# Side-chain changes in a minibinder against the Cas2 endoribonuclease

The site on the bacterial CRISPR-associated endoribonuclease Cas2 poses a problem of mixed chemistry. Its strands and loops place aliphatic side chains and tyrosine rings among charged groups and accessible backbone. A binder has to cover the nonpolar surface while supplying partners for the polar groups it buries. All structures and effects reported here are computed by prediction rather than measured.

Target sequence: MKKTRFSDYAVVYDITDDLERARVDKVLKGFGFRIQKSVFECRLDRKNRDELIKKLNALNIQTGFIKIYRLEYSYKSNIIGVKDTDDIDDGYVFVV

Starting binder, 78 residues: SLSGMTPAEIVTELLKEAEKNKENFPETGMKHLKRLADKLLKSKDEEEKERYFRIFASILVQEGPEFKGKVEALRAKL

Computed backbone of the complex, before any changes:
């Protein structure tokens, strides 16, 4: 049985229409927590990451963009950039 | 050189370089980065530093690989 692997993601958005932005906020609250205005952090396995992307795409945002960044760096270690010791999913940036 | 720079000075240079790339870092995107940088530099505990550094660094390096060197220098000085 394959182990479920989680990664951390930052979701950054810049949406000018208030209704569209509220819809994005509502989706993101189901997956993670707000770090600051228009920035969320989500801890997701591959299935939930793909579900998040699907839900955000379904909103058909017209007044801005959403970017999803895989968090690769650690303040407490010397690892900068991609380190694939147990990770089989290489997605780093997703534009929705 | 980066060896003589404070974390705040490195952040200032990173933000100046990012601002030149309006397509990847438009004015609103720069506002997000500046706020993250301010929180990172003001952080008083290791958990906050980790959170803000991870987000700040990941955005910069993934939007512009040229930022990697200064991001590494910043991490070493925090």
């Amino acid at each position: 049985m394959k182990k479920t692997r989680f990664s951390d993601y930052a979701v950054v958005y810049d949406i000018t229409d208030d209704l569209e932005r509220a819809r994005v906020d509502k989706v993101l609250k189901g997956f993670g927590f707000r770090i600051q205005k228009s920035v969320f952090e989500c801890r997701l396995d591959r299935k939930n990451r793909d579900e998040l992307i699907k839900k955000l795409n379904a909103l058909n945002i017209q007044t801005g963009f959403i970017k999803i960044y895989r968090l690769e760096y650690s303040y407490k270690s010397n690892i900068i950039g991609v380190k694939d010791t147990d990770d089989i999913d290489d997605g780093y940036v997703f534009v929705v | 050189s980066l060896s003589g720079m404070t974390p705040a000075e490195i952040v200032t240079e990173l933000l100046k370089e990012a601002e030149k790339n309006k397509e990847n870092f438009p004015e609103t995107g720069m506002k997000h980065l500046k706020r993250l940088a301010d929180k990172l530099l003001k952080s008083k505990d290791e958990e906050e530093k980790e959170r803000y550094f991870r987000i700040f660094a990941s955005i910069l390096v993934q939007e512009g690989p040229e930022f990697k060197g200064k991001v590494e220098a910043l991490r070493a000085k925090l």

Initially, binder helix 2 lies against target V12, D14 and Q36. Helix 3 runs across target A10, I35, Y69 and L71 to the loop containing Y73 and Y75, while helix 4 and the tail reach target Y75 through I80. Each candidate is built from, and compared with, the best design so far, called the incumbent. All changes are in the binder.

## 1. L36Y/I55K

The binder carrying L36Y/I55K is predicted to underperform the incumbent by a wide margin. No reliable pose emerges. In the incumbent, L36 rests against target Q36, and I55 fills a nonpolar patch formed by target A10, I35 and L71. Burying a lysine charge there is plausibly costly, although the bulkier tyrosine may also contribute.

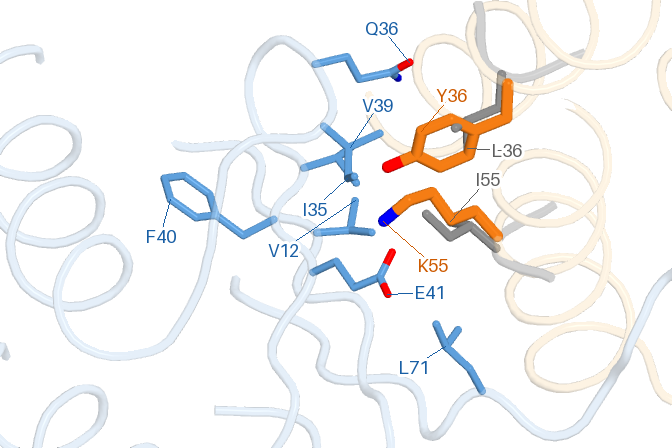
L36Y/I55K laid onto the incumbent's pose near target I35, Q36 and L71, with old side chains gray, new ones orange and target residues blue. Only one of the repeated predictions is pictured each time, with dashes for its possible hydrogen bonds; the discussion ignores those that don't recur across predictions.

## 2. K49W/V61I

The prediction classes K49W/V61I as affinity-reducing. Tryptophan retains the lysine's contact with target Y75, and isoleucine the valine's with target Y73. Elsewhere, binder T28 and E50 lose hydrogen bonds to target D14 and S74, respectively. The larger side chains may shift the binder, but their effects cannot be separated.

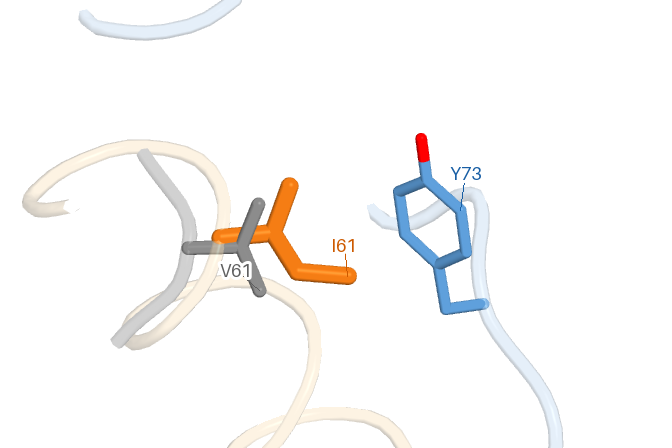
V61I beside target Y73.

## 3. T28S/G29A

The T28S/G29A variant is expected to bind more tightly than the incumbent, and it takes its place. On helix 2, serine preserves the threonine's hydrogen bond and packing with target D14. Neither glycine nor alanine at 29 steadily touches the target. Alanine may stabilize the helix, but the contacts do not explain the gain, and neither change is isolated.

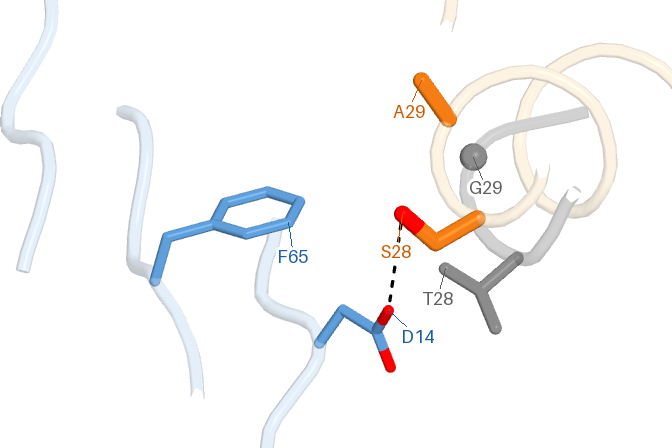
T28S/G29A with target D14 and F65.

## 4. L78D

With L78D, the binder is predicted to underperform the incumbent. The terminal leucine lies against target Y75 and hydrogen-bonds to it through its backbone, whereas aspartate makes no lasting contact. Binder helix 1 now meets that ring, and S28 and H32 lose their hydrogen bonds to the target. An added negative charge at the tail may favor this altered seating.

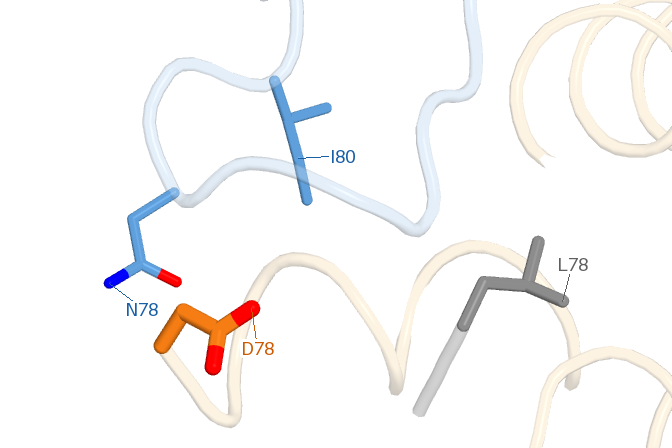
L78D, with the old binder laid onto the new pose, near target N78 and I80.

## 5. L36Y/Y52W

L36Y/Y52W is computed to be strongly affinity-reducing. Position 36 trades target Q36 for V39, while the tryptophan at 52 keeps the tyrosine's contact with target I35 and extends to Q36. Binder S28 leaves target D14. Enlarging both residues in one region may crowd helix 2 out of position.

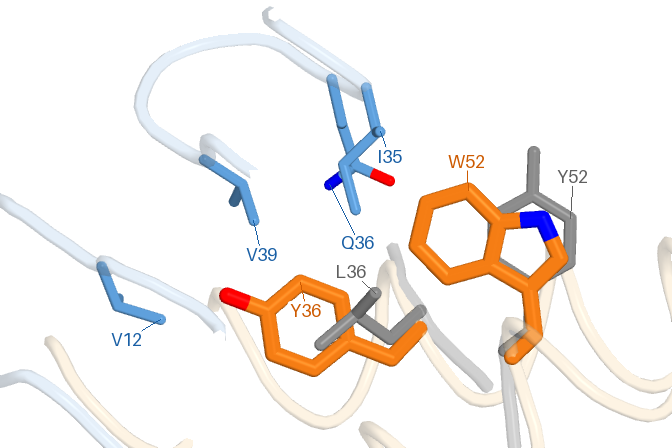
L36Y/Y52W among target V12, I35, Q36 and V39.

## 6. S28T/K34E

The S28T/K34E variant should, by prediction, bind far less tightly than the incumbent. Position 28 loses target D14, and position 34 has no steady contact in either form. Binder H32 leaves target V12, Y13 and Q36, while helix 1 reaches target K67 and Y69, suggesting a different docking. Threonine reaches D14 in the starting design, so the charge reversal at 34 is a reasonable but unproven suspect.

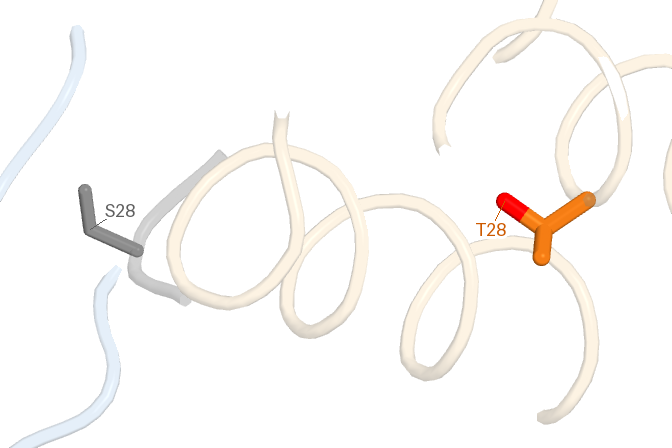
S28T, with the old binder laid onto the new pose and no target residue near enough to draw.

## 7. K49F/S58R

The binder carrying K49F/S58R falls far short of the incumbent in predicted binding. The complex has no dependable geometry. In the incumbent, K49 touches target Y75, and the small S58 sits against target L71 while hydrogen-bonding to the backbone of E72. Arginine may not fit so close to the target chain, although phenylalanine could share the blame.

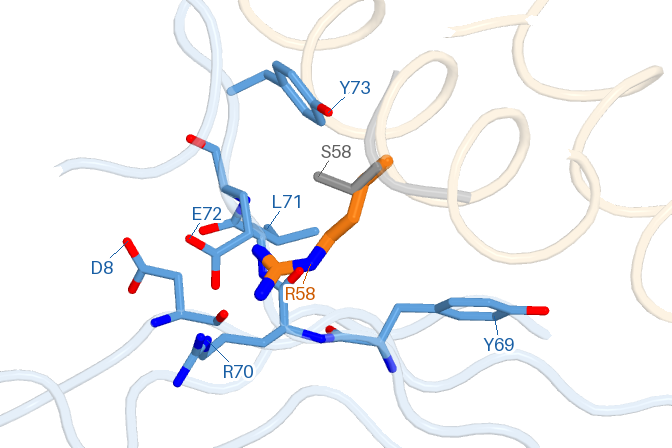
S58R laid onto the incumbent's pose beside target L71, E72 and Y73.

## 8. L36D/F53L

Modelling classes L36D/F53L as strongly affinity-reducing. Aspartate only grazes target Q36, which L36 covers, and leucine at 53 gives up the phenylalanine's packing on target S74 and Y75. Binder H32 also loses hydrogen bonds. Both changes remove nonpolar surface, a plausible shared cause.

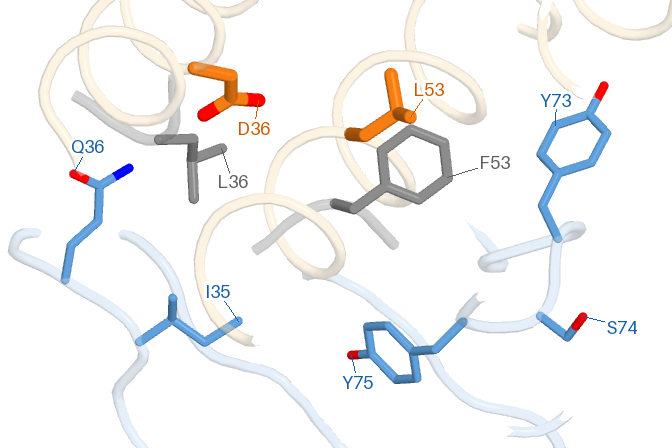
L36D/F53L with target I35, Q36, S74 and Y75.

## 9. R54H/Q62M

The R54H/Q62M variant is expected to bind much less tightly than the incumbent. Histidine hydrogen-bonds to the target backbone from E72 to S74 but lacks the arginine's salt bridge with target D8. Methionine stays on target Y69 and adds Y92 and V93, but forfeits the glutamine's hydrogen bond to the backbone of target R70. The new contacts apparently cannot replace these polar anchors.

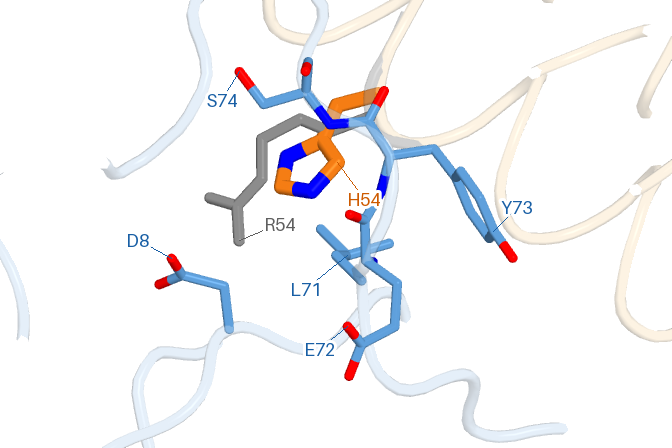
R54H with target D8 and L71 through S74.

## 10. S28N/L78M

The binder carrying S28N/L78M roughly matches the incumbent in predicted binding and is not carried forward. Asparagine touches target D14 and F65 without the serine's hydrogen bond, and methionine lets go of target Y75. Unless the changes offset each other, neither lost interaction is essential. This suggests that the cost of L78D involves its charge more than the missing leucine contact.

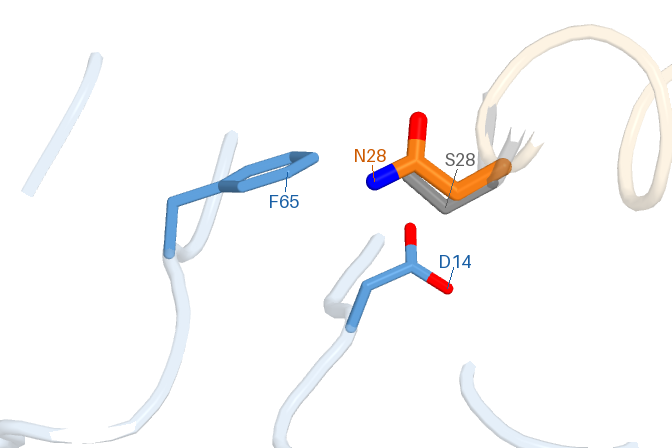
S28N beside target D14 and F65.

## 11. V61M

V61M is affinity-reducing in the prediction. Methionine, like valine, lies against target Y73, while binder H32 loses its packing on target V12. Together with the candidate containing V61I, this suggests that extra bulk on this ring brings no benefit and may disturb the fit elsewhere.

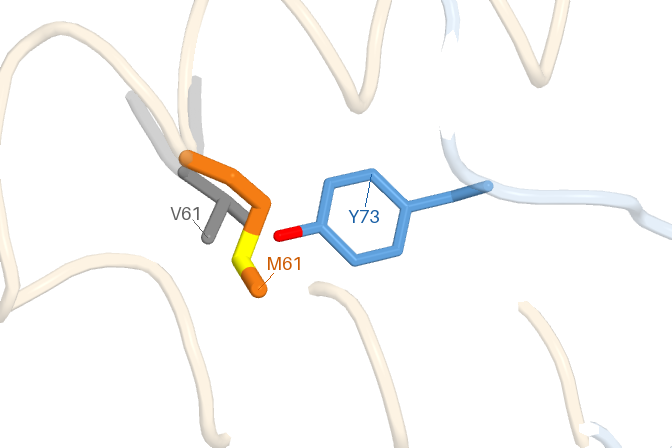
V61M against target Y73.

## 12. L36R/R75P

The L36R/R75P variant is predicted to bind far more weakly than the incumbent. It yields no trustworthy pose. The incumbent's R75 contacts target Y75 and I80 and hydrogen-bonds to the backbone of S77. Proline removes that side chain and may distort helix 4, while arginine at 36 puts a charge where leucine meets target Q36. Either could be responsible.

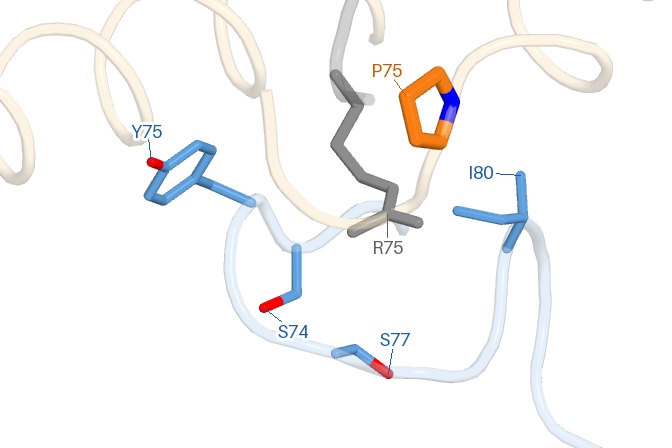
R75P laid onto the incumbent's pose near target Y75, S77 and I80.

## 13. E50Q/E63L

With E50Q/E63L, predicted binding drops far below that of the incumbent. The binder's placement becomes uncertain. In the incumbent, E50 hydrogen-bonds to target S74 and the backbone of Y75 and K76, while E63 forms a salt bridge with target K67 and a hydrogen bond with Y69. Removing both carboxylates probably loosens both ends of helix 3.

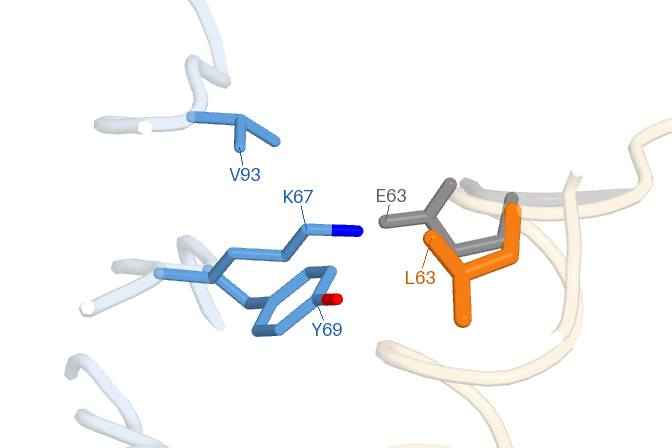
E63L laid onto the incumbent's pose near target K67, Y69 and V93.

## 14. I55Q

I55Q is computed to be strongly affinity-reducing. No pose can be assigned with confidence. This change alone replaces the branched hydrocarbon on target A10, I35 and L71 with a polar amide. The patch thus appears to need a nonpolar partner, consistent with the candidate containing I55K.

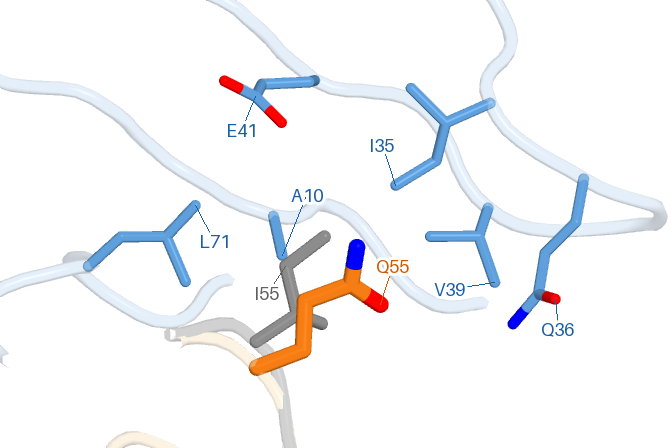
I55Q with target A10, I35 and L71.

## 15. A57W/R75L

The A57W/R75L variant is expected to bind less tightly than the incumbent. Despite its size, tryptophan only brushes target Y73, against which alanine sits closely. Leucine gives up the arginine's contacts with target Y75, S77 and I80 and merely skims N78. Poorer fit at either position could account for the decline.

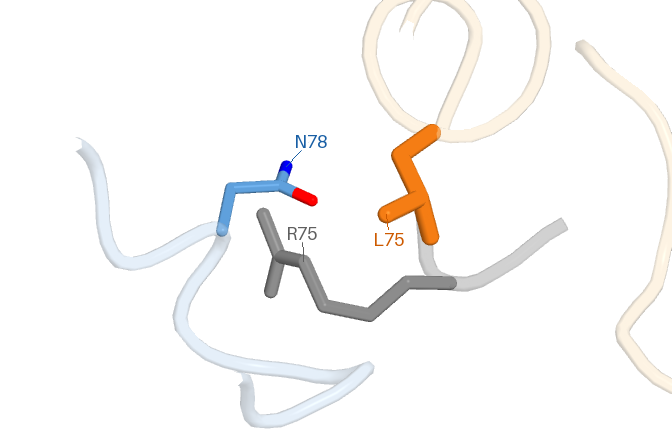
R75L, with the old binder laid onto the new pose, near target N78.

## 16. Y52L

The binder carrying Y52L is predicted to outperform the incumbent and replaces it. Tyrosine packs against target I35, whereas leucine only lightly touches I35 and Q36. Binder K31 gains a salt bridge with target D14, P7 reaches target Y75, and S28 meets target F65, although S28 and H32 lose hydrogen bonds to target D14 and Q36. The smaller side chain may let the helices settle more favorably, which would also fit the poor result with L36Y/Y52W.

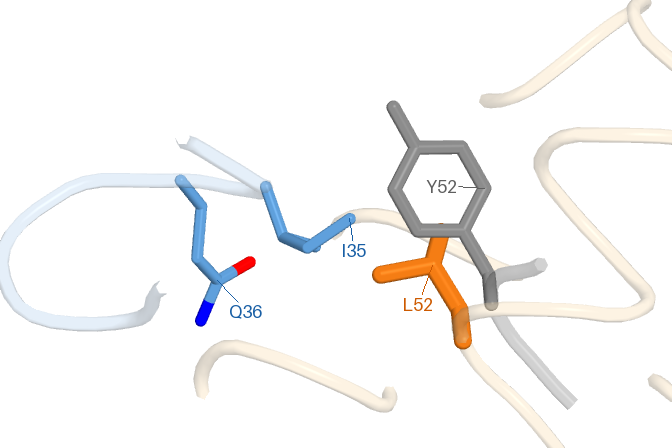
Y52L beside target I35 and Q36.

## 17. T12V

The prediction classes T12V as affinity-reducing. Neither residue at this helix 1 position has a steady target contact. Some hydrogen bonds reappear elsewhere, but the newly gained pairings of binder P7 with target Y75 and binder K31 with target D14 disappear. The effect is presumably indirect.

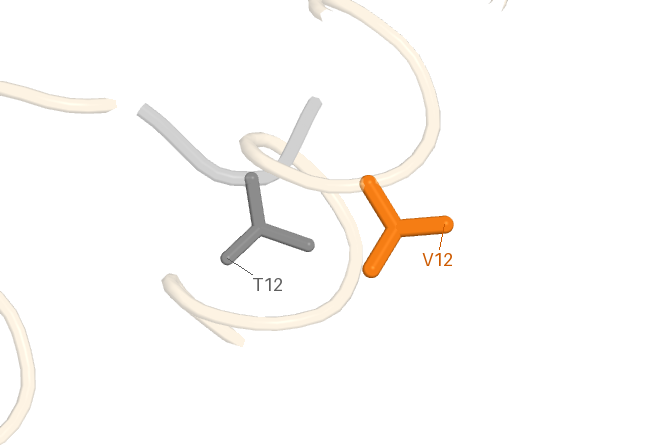
T12V, with no target residue near enough to draw.

## 18. K22P

The K22P variant is expected to bind about as well as the incumbent, which is retained. Neither lysine nor proline at this helix 1 position engages the target, and no other contact changes. The position seems to tolerate a constrained backbone.

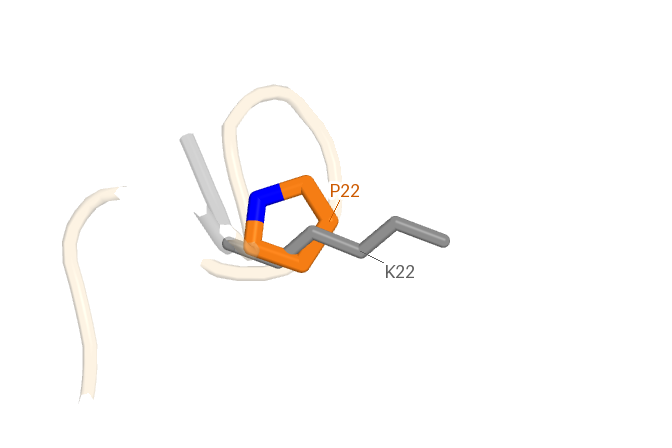
K22P, with no target residue within drawing range.

## Final design and the preferences of the site

The best design carries T28S/G29A/Y52L. It is predicted to bind better than the starting design, with a confidently modelled interface.

Final sequence: SLSGMTPAEIVTELLKEAEKNKENFPESAMKHLKRLADKLLKSKDEEEKERLFRIFASILVQEGPEFKGKVEALRAKL

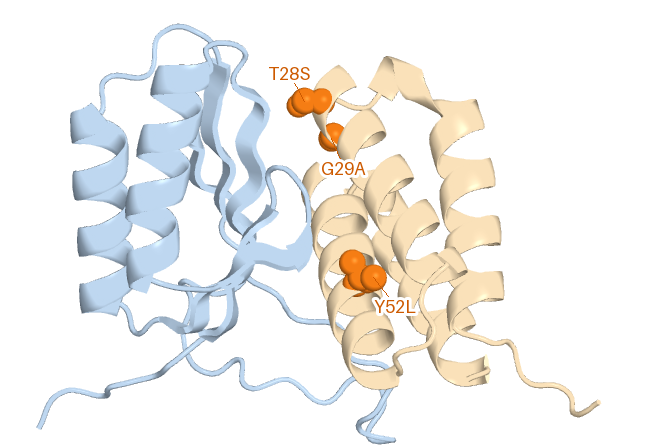
The final complex, with the target pale blue, the binder pale orange and the side chains that differ from the start as orange spheres.

The predictions favor an interface carried by binder helix 3, with a nonpolar center and polar anchors. The clearest need is a hydrophobic residue such as I55 on target A10, I35 and L71. Around it, binder R54 pairs with target D8, E63 with target K67 and Y69, E50 with the target loop from S74 to K76, and Q62 with the backbone of target R70. These anchors are changed only in pairs, so their individual weights remain uncertain.

Close to the target surface, the predictions favor modest side chains: leucine at binder 52, valine at 61 and, less certainly, A57 and S58. Binder F53 and R75 are worth keeping against the target's tyrosine-bearing loop. On helix 2, S28 and K31 meet target D14, H32 covers target V12, and L36 rests on target Q36. Every candidate replacing L36 fares far worse, though always alongside a second change.

The changes to avoid, on these predictions, are polar or charged groups at binder 55, added bulk near target I35, Q36 and Y73, removal of the charged anchors, and an acidic side chain at the binder's C-terminus.